Student: The target is a beta-lactamase-like protein from leotiomyceta.

Target sequence: MCFILEEENAMFTGDNILGHGTSAVEELGIYMSSLRAMESHNCTRGYPAHGDVIQDLPAKISAELAQKTRRERQVLQTLEKFKAEQKGRGRTKASSMTVRDLVTLMHGNELDEEVRKLALEPFIEEVLRKLAGDGRVAFELRGGEKKWFQV

Starting binder sequence: MTNKELLDLLRETVNNYPESFKGVKTIKEAFEAFKKVFKERGIEVTDRELLLMAKAHYYWYIA

In silico complex, binder last:
């Protein structure tokens, strides 16, 4: 929950807006919507529950949004490229892939297994769920696995 | 710590201590930044946990 101190153009961001609490593993779409709502208040500083005072809150919010948007584009571009390659090979039915395949296409196959499985795959799946909510991707169950594709 | 708790801690730390991560470009730099912040906060983490967080930071924010 965020609170605004209007006489200082300051926002008390807590853990939920630019970080997380115990229940802060949230949908990326909700997080980005919260960031846009924070932008609309035009506060200049952020006071998190702990850590550094955020001296330029608009810049921090913009950087967060840009970083998440960059990942969305990266995921979409990877799926688009894969779909085009499969179509060029006459394999239109094989245009979907698992999160694991997607991570491999984005970052290569030499990733530390622990990093891949425990950090990257959950993050990329979060991005895929956001993109599905936007109507940009979907998944199917094929061979007992969730496989994602560009809509 | 569980991997979910580590990832949650990673996100919280980067977002709430932005000055400590200013200019971080490598896994080694991220490792040292996390180590310093956790020492200041009194949060005990293993070197394995620090390395996982540093690598995750690199792939989330840098690569």
């Amino acid at each position: 929950m965020c609170f605004i101190l209007e006489e200082e153009n300051a926002m008390f961001t807590g853990d939920n807006i630019l970080g997380h609490g115990t229940s802060a593993v949230e949908e990326l779409g909700i997080y980005m919507s919260s960031l846009r709502a924070m932008e609309s208040h035009n506060c200049t500083r952020g006071y998190p529950a702990h850590g550094d005072v955020i001296q330029d809150l608009p810049a921090k919010i913009s950087a967060e949004l840009a970083q998440k948007t960059r990942r969305e584009r990266q995921v979409l571009q990877t799926l688009e490229k894969f779909k085009a390659e499969q179509k060029g090979r006459g394999r239109t039915k094989a245009s979907s892939m698992t999160v694991r395949d997607l991570v491999t296409l984005m970052h290569g196959n030499e990733l530390d297994e622990e990093v891949r499985k425990l950090a990257l795959e959950p993050f990329i799946e979060e991005v895929l769920r956001k993109l599905a909510g936007d109507g940009r991707v979907a998944f199917e169950l094929r061979g007992g696995e969730k496989k994602w594709f560009q809509v | 710590m569980t991997n979910k708790e580590l990832l949650d801690l990673l996100r919280e730390t980067v977002n709430n201590y932005p000055e400590s991560f200013k200019g971080v470009k490598t896994i080694k730099e991220a490792f040292e930044a996390f180590k310093k912040v956790f020492k200041e906060r009194g949060i005990e983490v293993t070197d394995r946990e620090l390395l996982l967080m540093a690598k995750a930071h690199y792939y989330w924010y840098i690569a």

Tutor: The structures and binding effects here are all computed estimates that experiments would have to confirm.

Student: Binder Glu12 hydrogen-bonds to target His50 and sits near the target's like-charged Asp15. Is Glu12 to Ala positive, negative or null for predicted affinity?

Tutor: Null, most likely, so the starting design remains the parent. Ala12 makes no lasting contact. Losing the bond may offset relief from the repulsion.

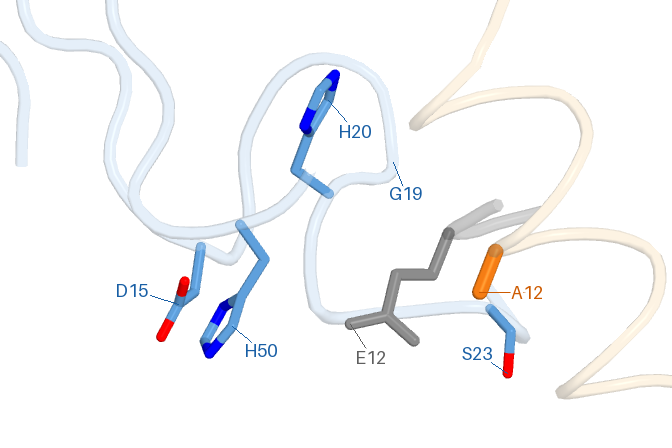
Glu12 to Ala, with the old side chain gray, the new one orange, and target residues including Asp15 and His50 blue. In every panel, a dashed line is a polar contact in that particular model; the text follows the consensus of the predictions, so the two can differ.

Student: Binder Asp8, in the first helix, grazes target His20. Would Asp8 to Pro be expected to raise or lower binding?

Tutor: Neither; it would likely leave binding unchanged. Pro8 has no steady partner, and the aspartate probably contributes little here.

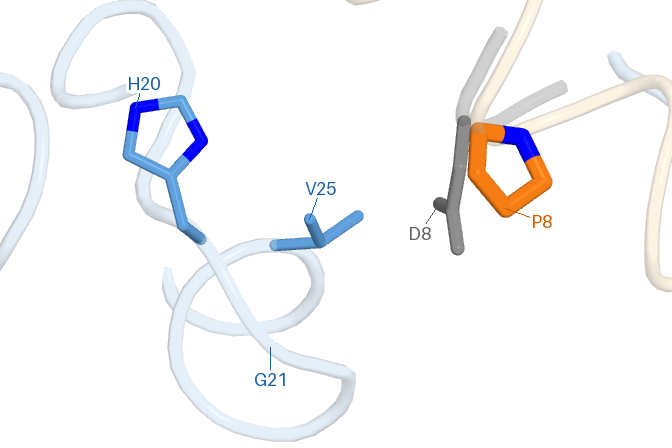
Asp8 to Pro, near target His20, Gly21 and Val25.

Student: At that same lightly engaged position, how does Asp8 to Glu stack up against the parent?

Tutor: Roughly level in the predictions. The longer side chain hydrogen-bonds to target Thr22, apparently to little benefit, so Asp8 stays.

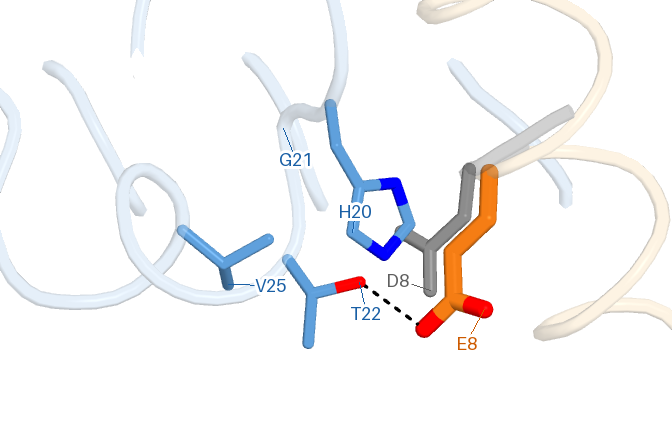
Asp8 to Glu, near target His20 and Thr22.

Student: Binder Glu12 bonds to target His50, while the backbones of binder Asn16 and Ala63 bond to target Asp52 and Arg70. Would a variant with Glu12 to Asn, Asn16 to Thr and Ala63 to Gly beat the parent?

Tutor: Probably not; it is predicted to fall short. Asn12 and Thr16 bond instead to the target backbone at Gly21 and Gly19, and Gly63 only brushes the target. The original bonds may be worth more, but no single mutation can be blamed.

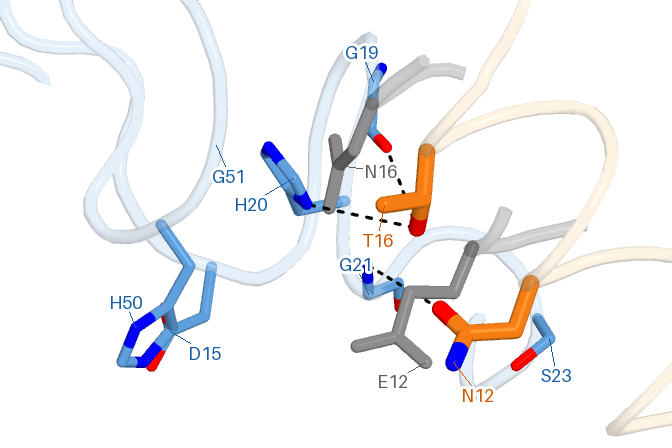
Asn16 to Thr and Glu12 to Asn, near target Gly19, Gly21 and His50.

Student: Binder Asn15 rests against target Leu18 and bonds to its backbone. Is Asn15 to Asp an improvement?

Tutor: Yes, a predicted improvement, and it becomes the parent. Binder Asp15 lies near the target's like-charged Glu64, which doesn't explain the gain. Binder Trp60 picks up target Leu120 and Ile124, but it also does so in variants that gain nothing.

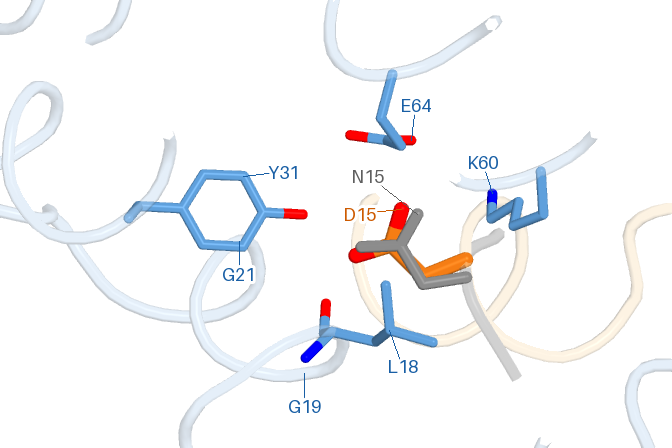
Asn15 to Asp, near target Leu18, Lys60 and Glu64.

Student: Binder Asn3 touches target Leu118, binder Tyr17 lies against target Gly51 and Asp52, and binder Arg48 forms a salt bridge with target Glu114. How do Asn3 to Leu, Tyr17 to Asn and Arg48 to Asp rate together?

Tutor: Strongly negative, by prediction. Leu3 touches target Glu114 and Leu118, but Asn17 and Asp48 disengage. Reversing the charge that paired with a glutamate is a plausible cause, though it isn't isolated.

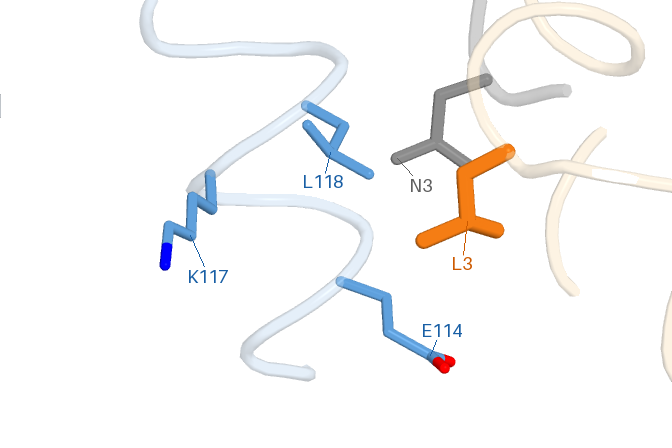
Asn3 to Leu, near target Glu114, Lys117 and Leu118.

Student: Binder Asn16 touches target His50 and shares a backbone hydrogen bond with target Asp52. Should we expect Asn16 to Tyr to raise or lower binding?

Tutor: Lower it, most likely. Tyr16 keeps both contacts and adds target Gly19, His20 and Gly51, so the contacts don't explain the drop. The ring may be too bulky for these loops.

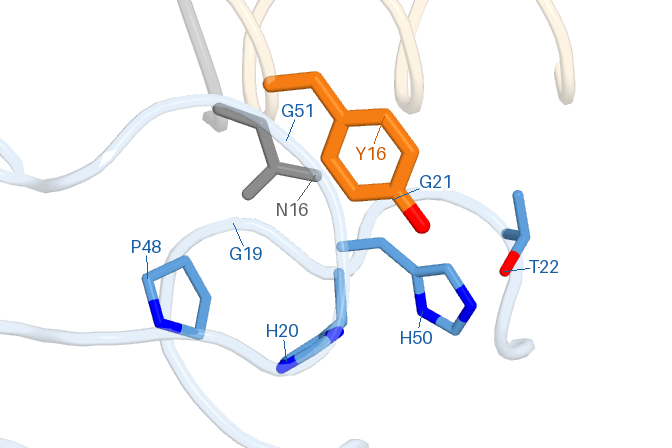
Asn16 to Tyr, near target Gly19, His20, His50 and Gly51.

Student: Binder Leu7 touches target Ala119 and Phe123, and binder Arg11 pairs with target Glu126. In the binder's third helix, Leu52 meets target Glu114, Val115 and Leu118. How does combining Leu7 to Arg, Arg11 to Tyr and Leu52 to Ile compare with the parent?

Tutor: Ahead of it in the predictions, so all three carry forward. Arg7 bonds to the backbone of target Leu118 and lies along target Pro122 and Phe123. Tyr11 loses the salt bridge but touches target His20 and Phe123, while Ile52 keeps leucine's partners. Arginine's long stem and polar tip may suit position 7, though the credit belongs to the group.

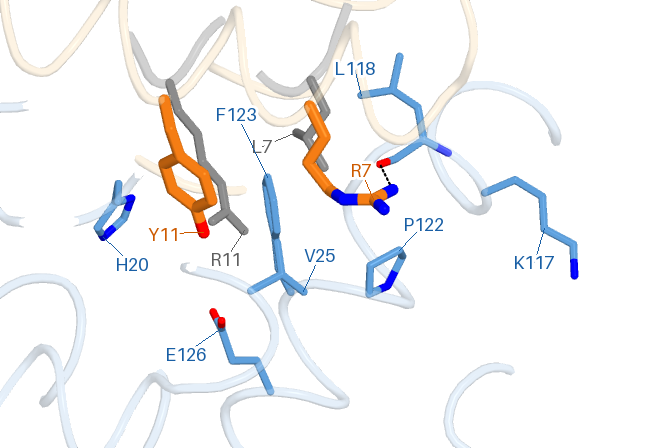
Arg11 to Tyr and Leu7 to Arg, near target Leu118, Phe123 and Glu126.

Student: Binder Asp15 still sits near target Glu64. If the Asp15 to Asn variant were built, would it beat the parent?

Tutor: Probably not; they're predicted to be even, and the aspartate stays. Asn15 now hydrogen-bonds to target Lys60. Aspartate's earlier advantage may depend on the surrounding sequence.

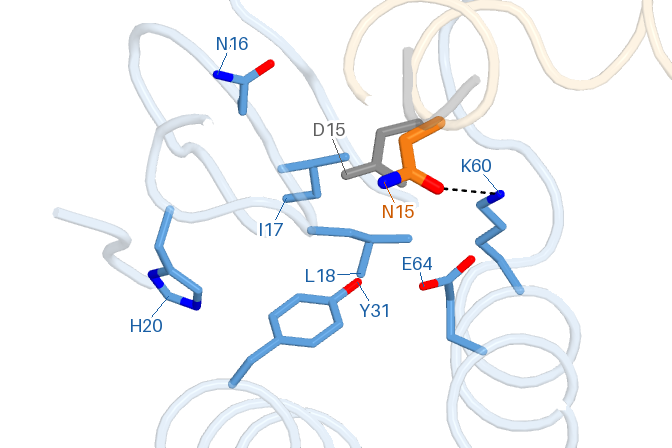
Asp15 to Asn, near target Lys60 and Glu64.

Student: Binder Tyr11 leans on target His20 and Phe123. Does Tyr11 to Arg improve on the parent?

Tutor: Yes, predicted binding improves, making this the new parent. Arg11 lies against target Val25 and Phe123 and restores the salt bridge to target Glu126, the likely source of the gain. The earlier triple mutation therefore probably succeeded despite its tyrosine.

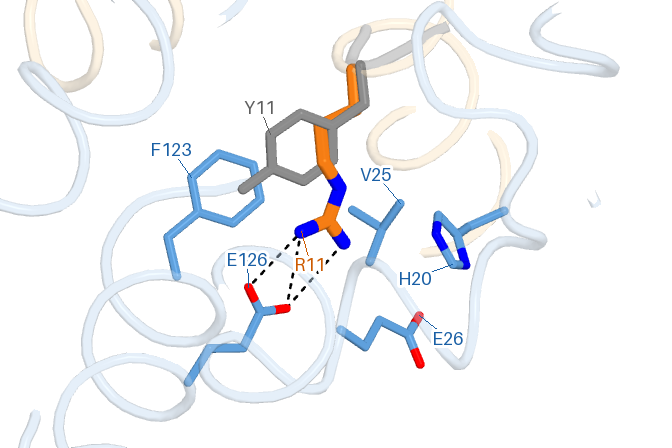
Tyr11 to Arg, near target Val25, Phe123 and Glu126.

Student: Tyr17, in a binder loop, covers target Gly51 and Asp52 and bonds to the glycine's backbone. How would you rate Tyr17 to Asn alone?

Tutor: Null for predicted affinity, so Tyr17 stays. Asn17 bonds to the backbone of target Asp52, perhaps compensating for the ring. That suggests the earlier large loss involving Asn17 came from position 3 or 48, although the parent differs.

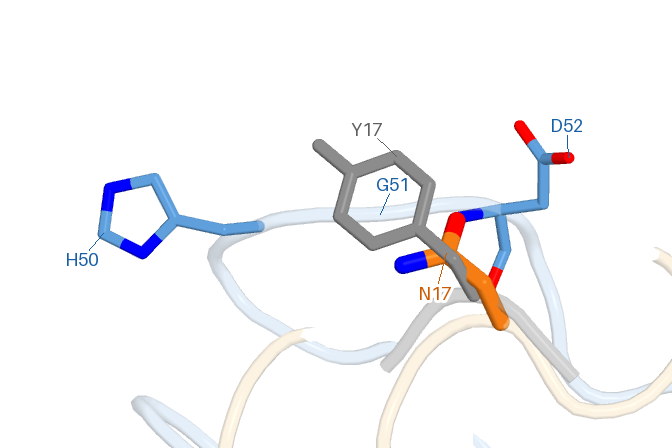
Tyr17 to Asn, near target His50, Gly51 and Asp52.

Student: Binder Ile52 nestles against target Glu114, Val115 and Leu118. Would Ile52 to Phe raise or lower modelled binding?

Tutor: Lower it sharply, most likely. Phe52 adds target Ala119, but binder Leu6 and Arg7 lose their packing against target Leu118. The larger ring may crowd the first helix away.

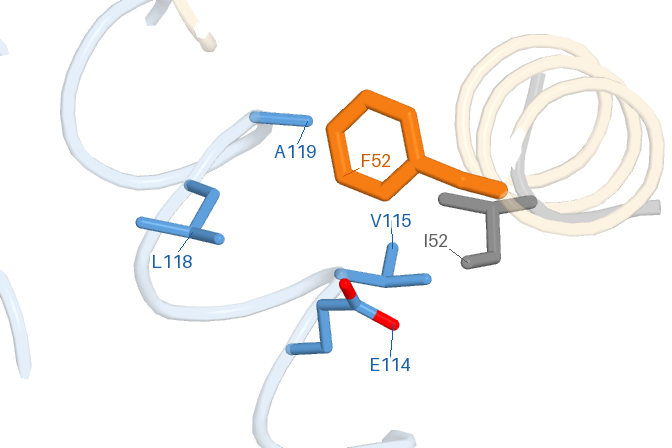
Ile52 to Phe, near target Glu114, Val115, Leu118 and Ala119.

Student: Binder Asp8 touches target Thr22, binder Arg11 pairs with target Glu126, and binder Tyr17 bonds to target Gly51. Where does a variant with Asp8 to Trp, Arg11 to Tyr and Tyr17 to Phe stand?

Tutor: Far behind the parent, by prediction. Trp8 spreads over target Gly21, Thr22 and Val25, but Tyr11 forfeits the salt bridge and Phe17 the hydrogen bond. The missing charge probably contributes, given the single substitution at position 11.

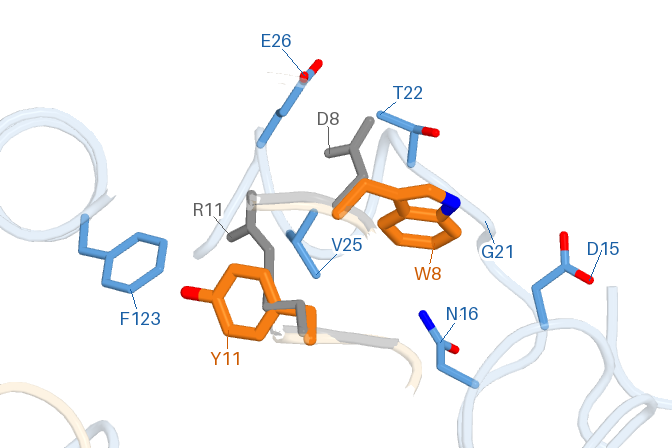
Arg11 to Tyr and Asp8 to Trp, near target Thr22, Val25 and Phe123.

Student: Binder Pro18 touches target Asp52, while binder Arg11 and Ile52 hold their salt bridge and nonpolar patch. Would Arg11 to His, Pro18 to Leu and Ile52 to Val together beat the parent?

Tutor: Probably not; the variant is expected to fall far short. His11 keeps its packing without the salt bridge, Leu18 loses contact, and Val52 keeps the same partners. The lost charge is again a suspect, but any of the three could matter.

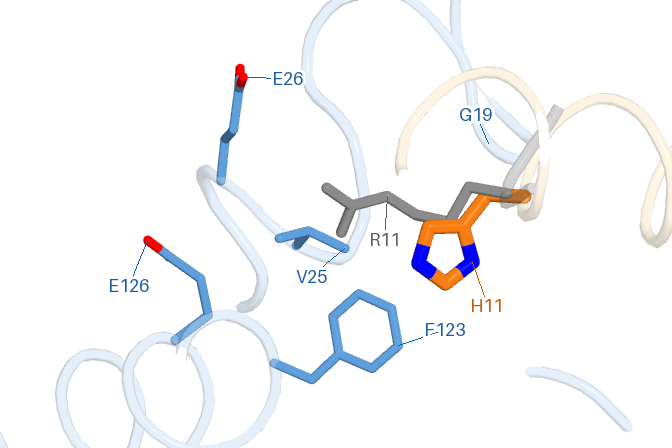
Arg11 to His, near target Val25, Phe123 and Glu126.

Student: The backbone of binder Val14 bonds to target Lys60, and binder Tyr17 and Arg41 bond to target Gly51 and His50, respectively. Is combining Val14 to Leu, Tyr17 to Phe and Arg41 to Met an improvement?

Tutor: No, it's predicted to be on par, so the parent stands. Leu14 keeps the backbone bond, Phe17 still touches target Gly51, and Met41 only skims target His50. Binder Asn16 gains a bond to that histidine, possibly compensating.

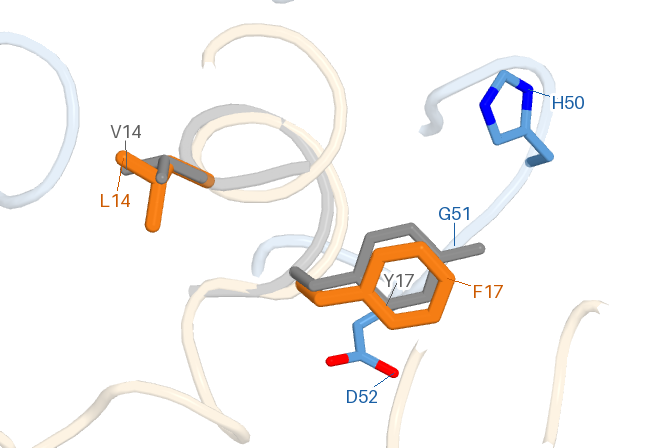
Tyr17 to Phe and Val14 to Leu, with target His50, Gly51 and Asp52.

Student: The binder's terminal Ala63 bonds through its backbone to target Arg70. Is Ala63 to Thr positive, negative or null?

Tutor: Null in the predictions, and Ala63 stays. Thr63 makes the same bond, which presumably needs no particular side chain.

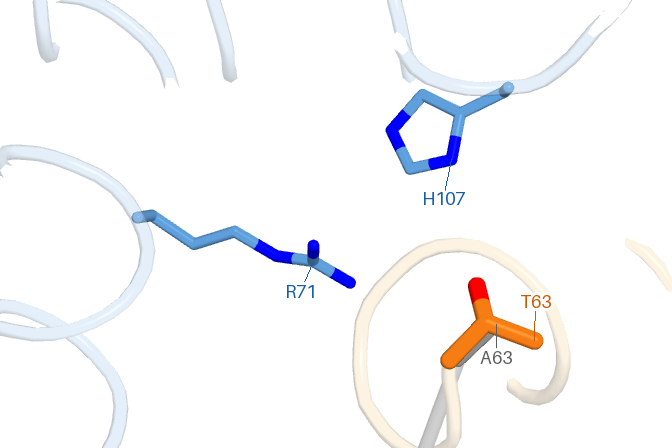
Ala63 to Thr, near target Arg71 and His107.

Student: Binder Trp60, in the third helix, sits against target Arg71, Leu120, Phe123 and Ile124. Which way would Trp60 to Ile be expected to move binding?

Tutor: Far lower, most likely. Ile60 keeps the backbone bonds to target Gln67 and Arg71 but packs only against target Phe123. It seems too small to fill this largely hydrophobic site.

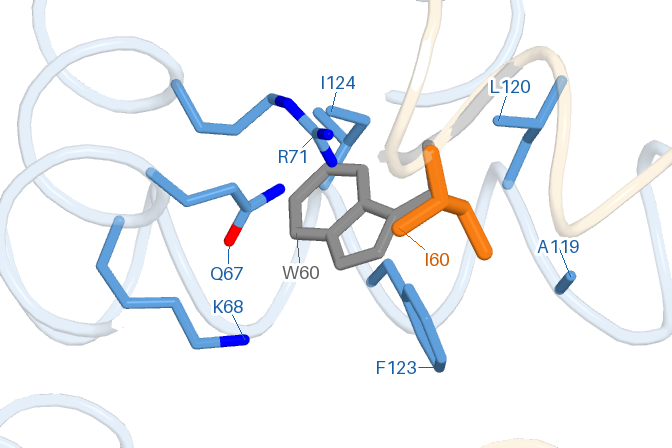
Trp60 to Ile, near target Arg71, Leu120, Phe123 and Ile124.

Student: In that same site, how does Trp60 to Phe stack up against the parent?

Tutor: Far behind it on predicted binding. Phe60 keeps the same partners, so its contacts don't explain the loss, although binder Lys4 loses a salt bridge to target Glu26. Tryptophan's broader ring may fill the space more completely.

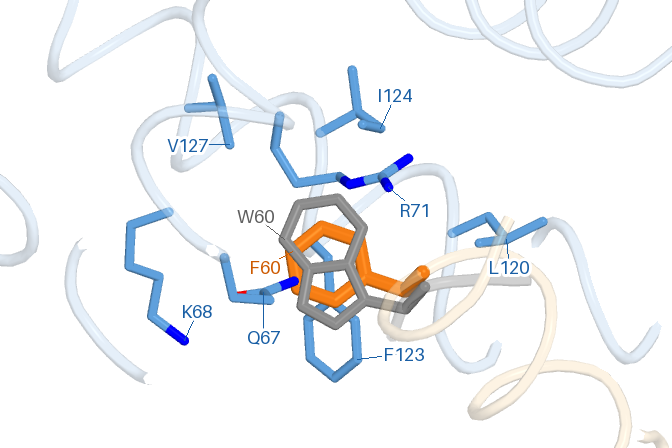
Trp60 to Phe, near target Arg71, Leu120, Phe123 and Ile124.

Student: Which design comes out best overall?

Tutor: The one carrying Leu7 to Arg, Asn15 to Asp and Leu52 to Ile. It is predicted to bind far better than the start, with a confidently modelled interface.

Final sequence: MTNKELRDLLRETVDNYPESFKGVKTIKEAFEAFKKVFKERGIEVTDRELLIMAKAHYYWYIA

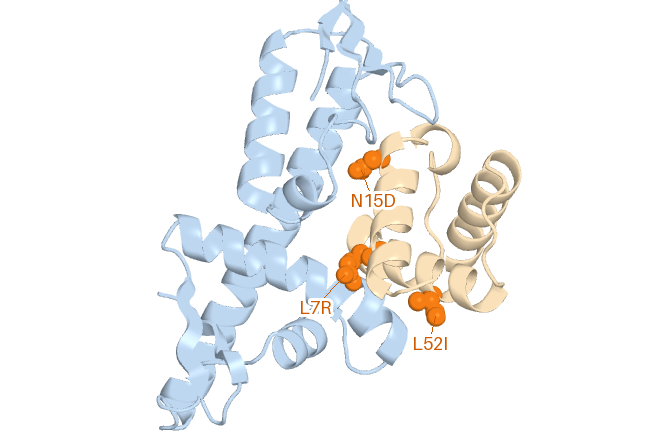
The final complex, with the target pale blue, the binder pale orange and the side chains that differ from the start as orange spheres.

Student: What does this target want from a binder?

Tutor: The predictions favor tryptophan at binder position 60, against target Leu120, Phe123 and Ile124, and arginine at 11, paired with target Glu126. They favor a medium aliphatic side chain at 52, with Ile52 and Arg7 supported only as a pair. Binder Asn16 and Arg48 seem worth keeping, the latter on weaker evidence, while aspartate at 15 helps in only one background. Positions 8, 12, 17 and 63 tolerate the single mutations tried.

They disfavor shrinking Trp60, removing the charge at 11, or putting an aromatic ring at 16 or 52, even when that ring touches more of the target.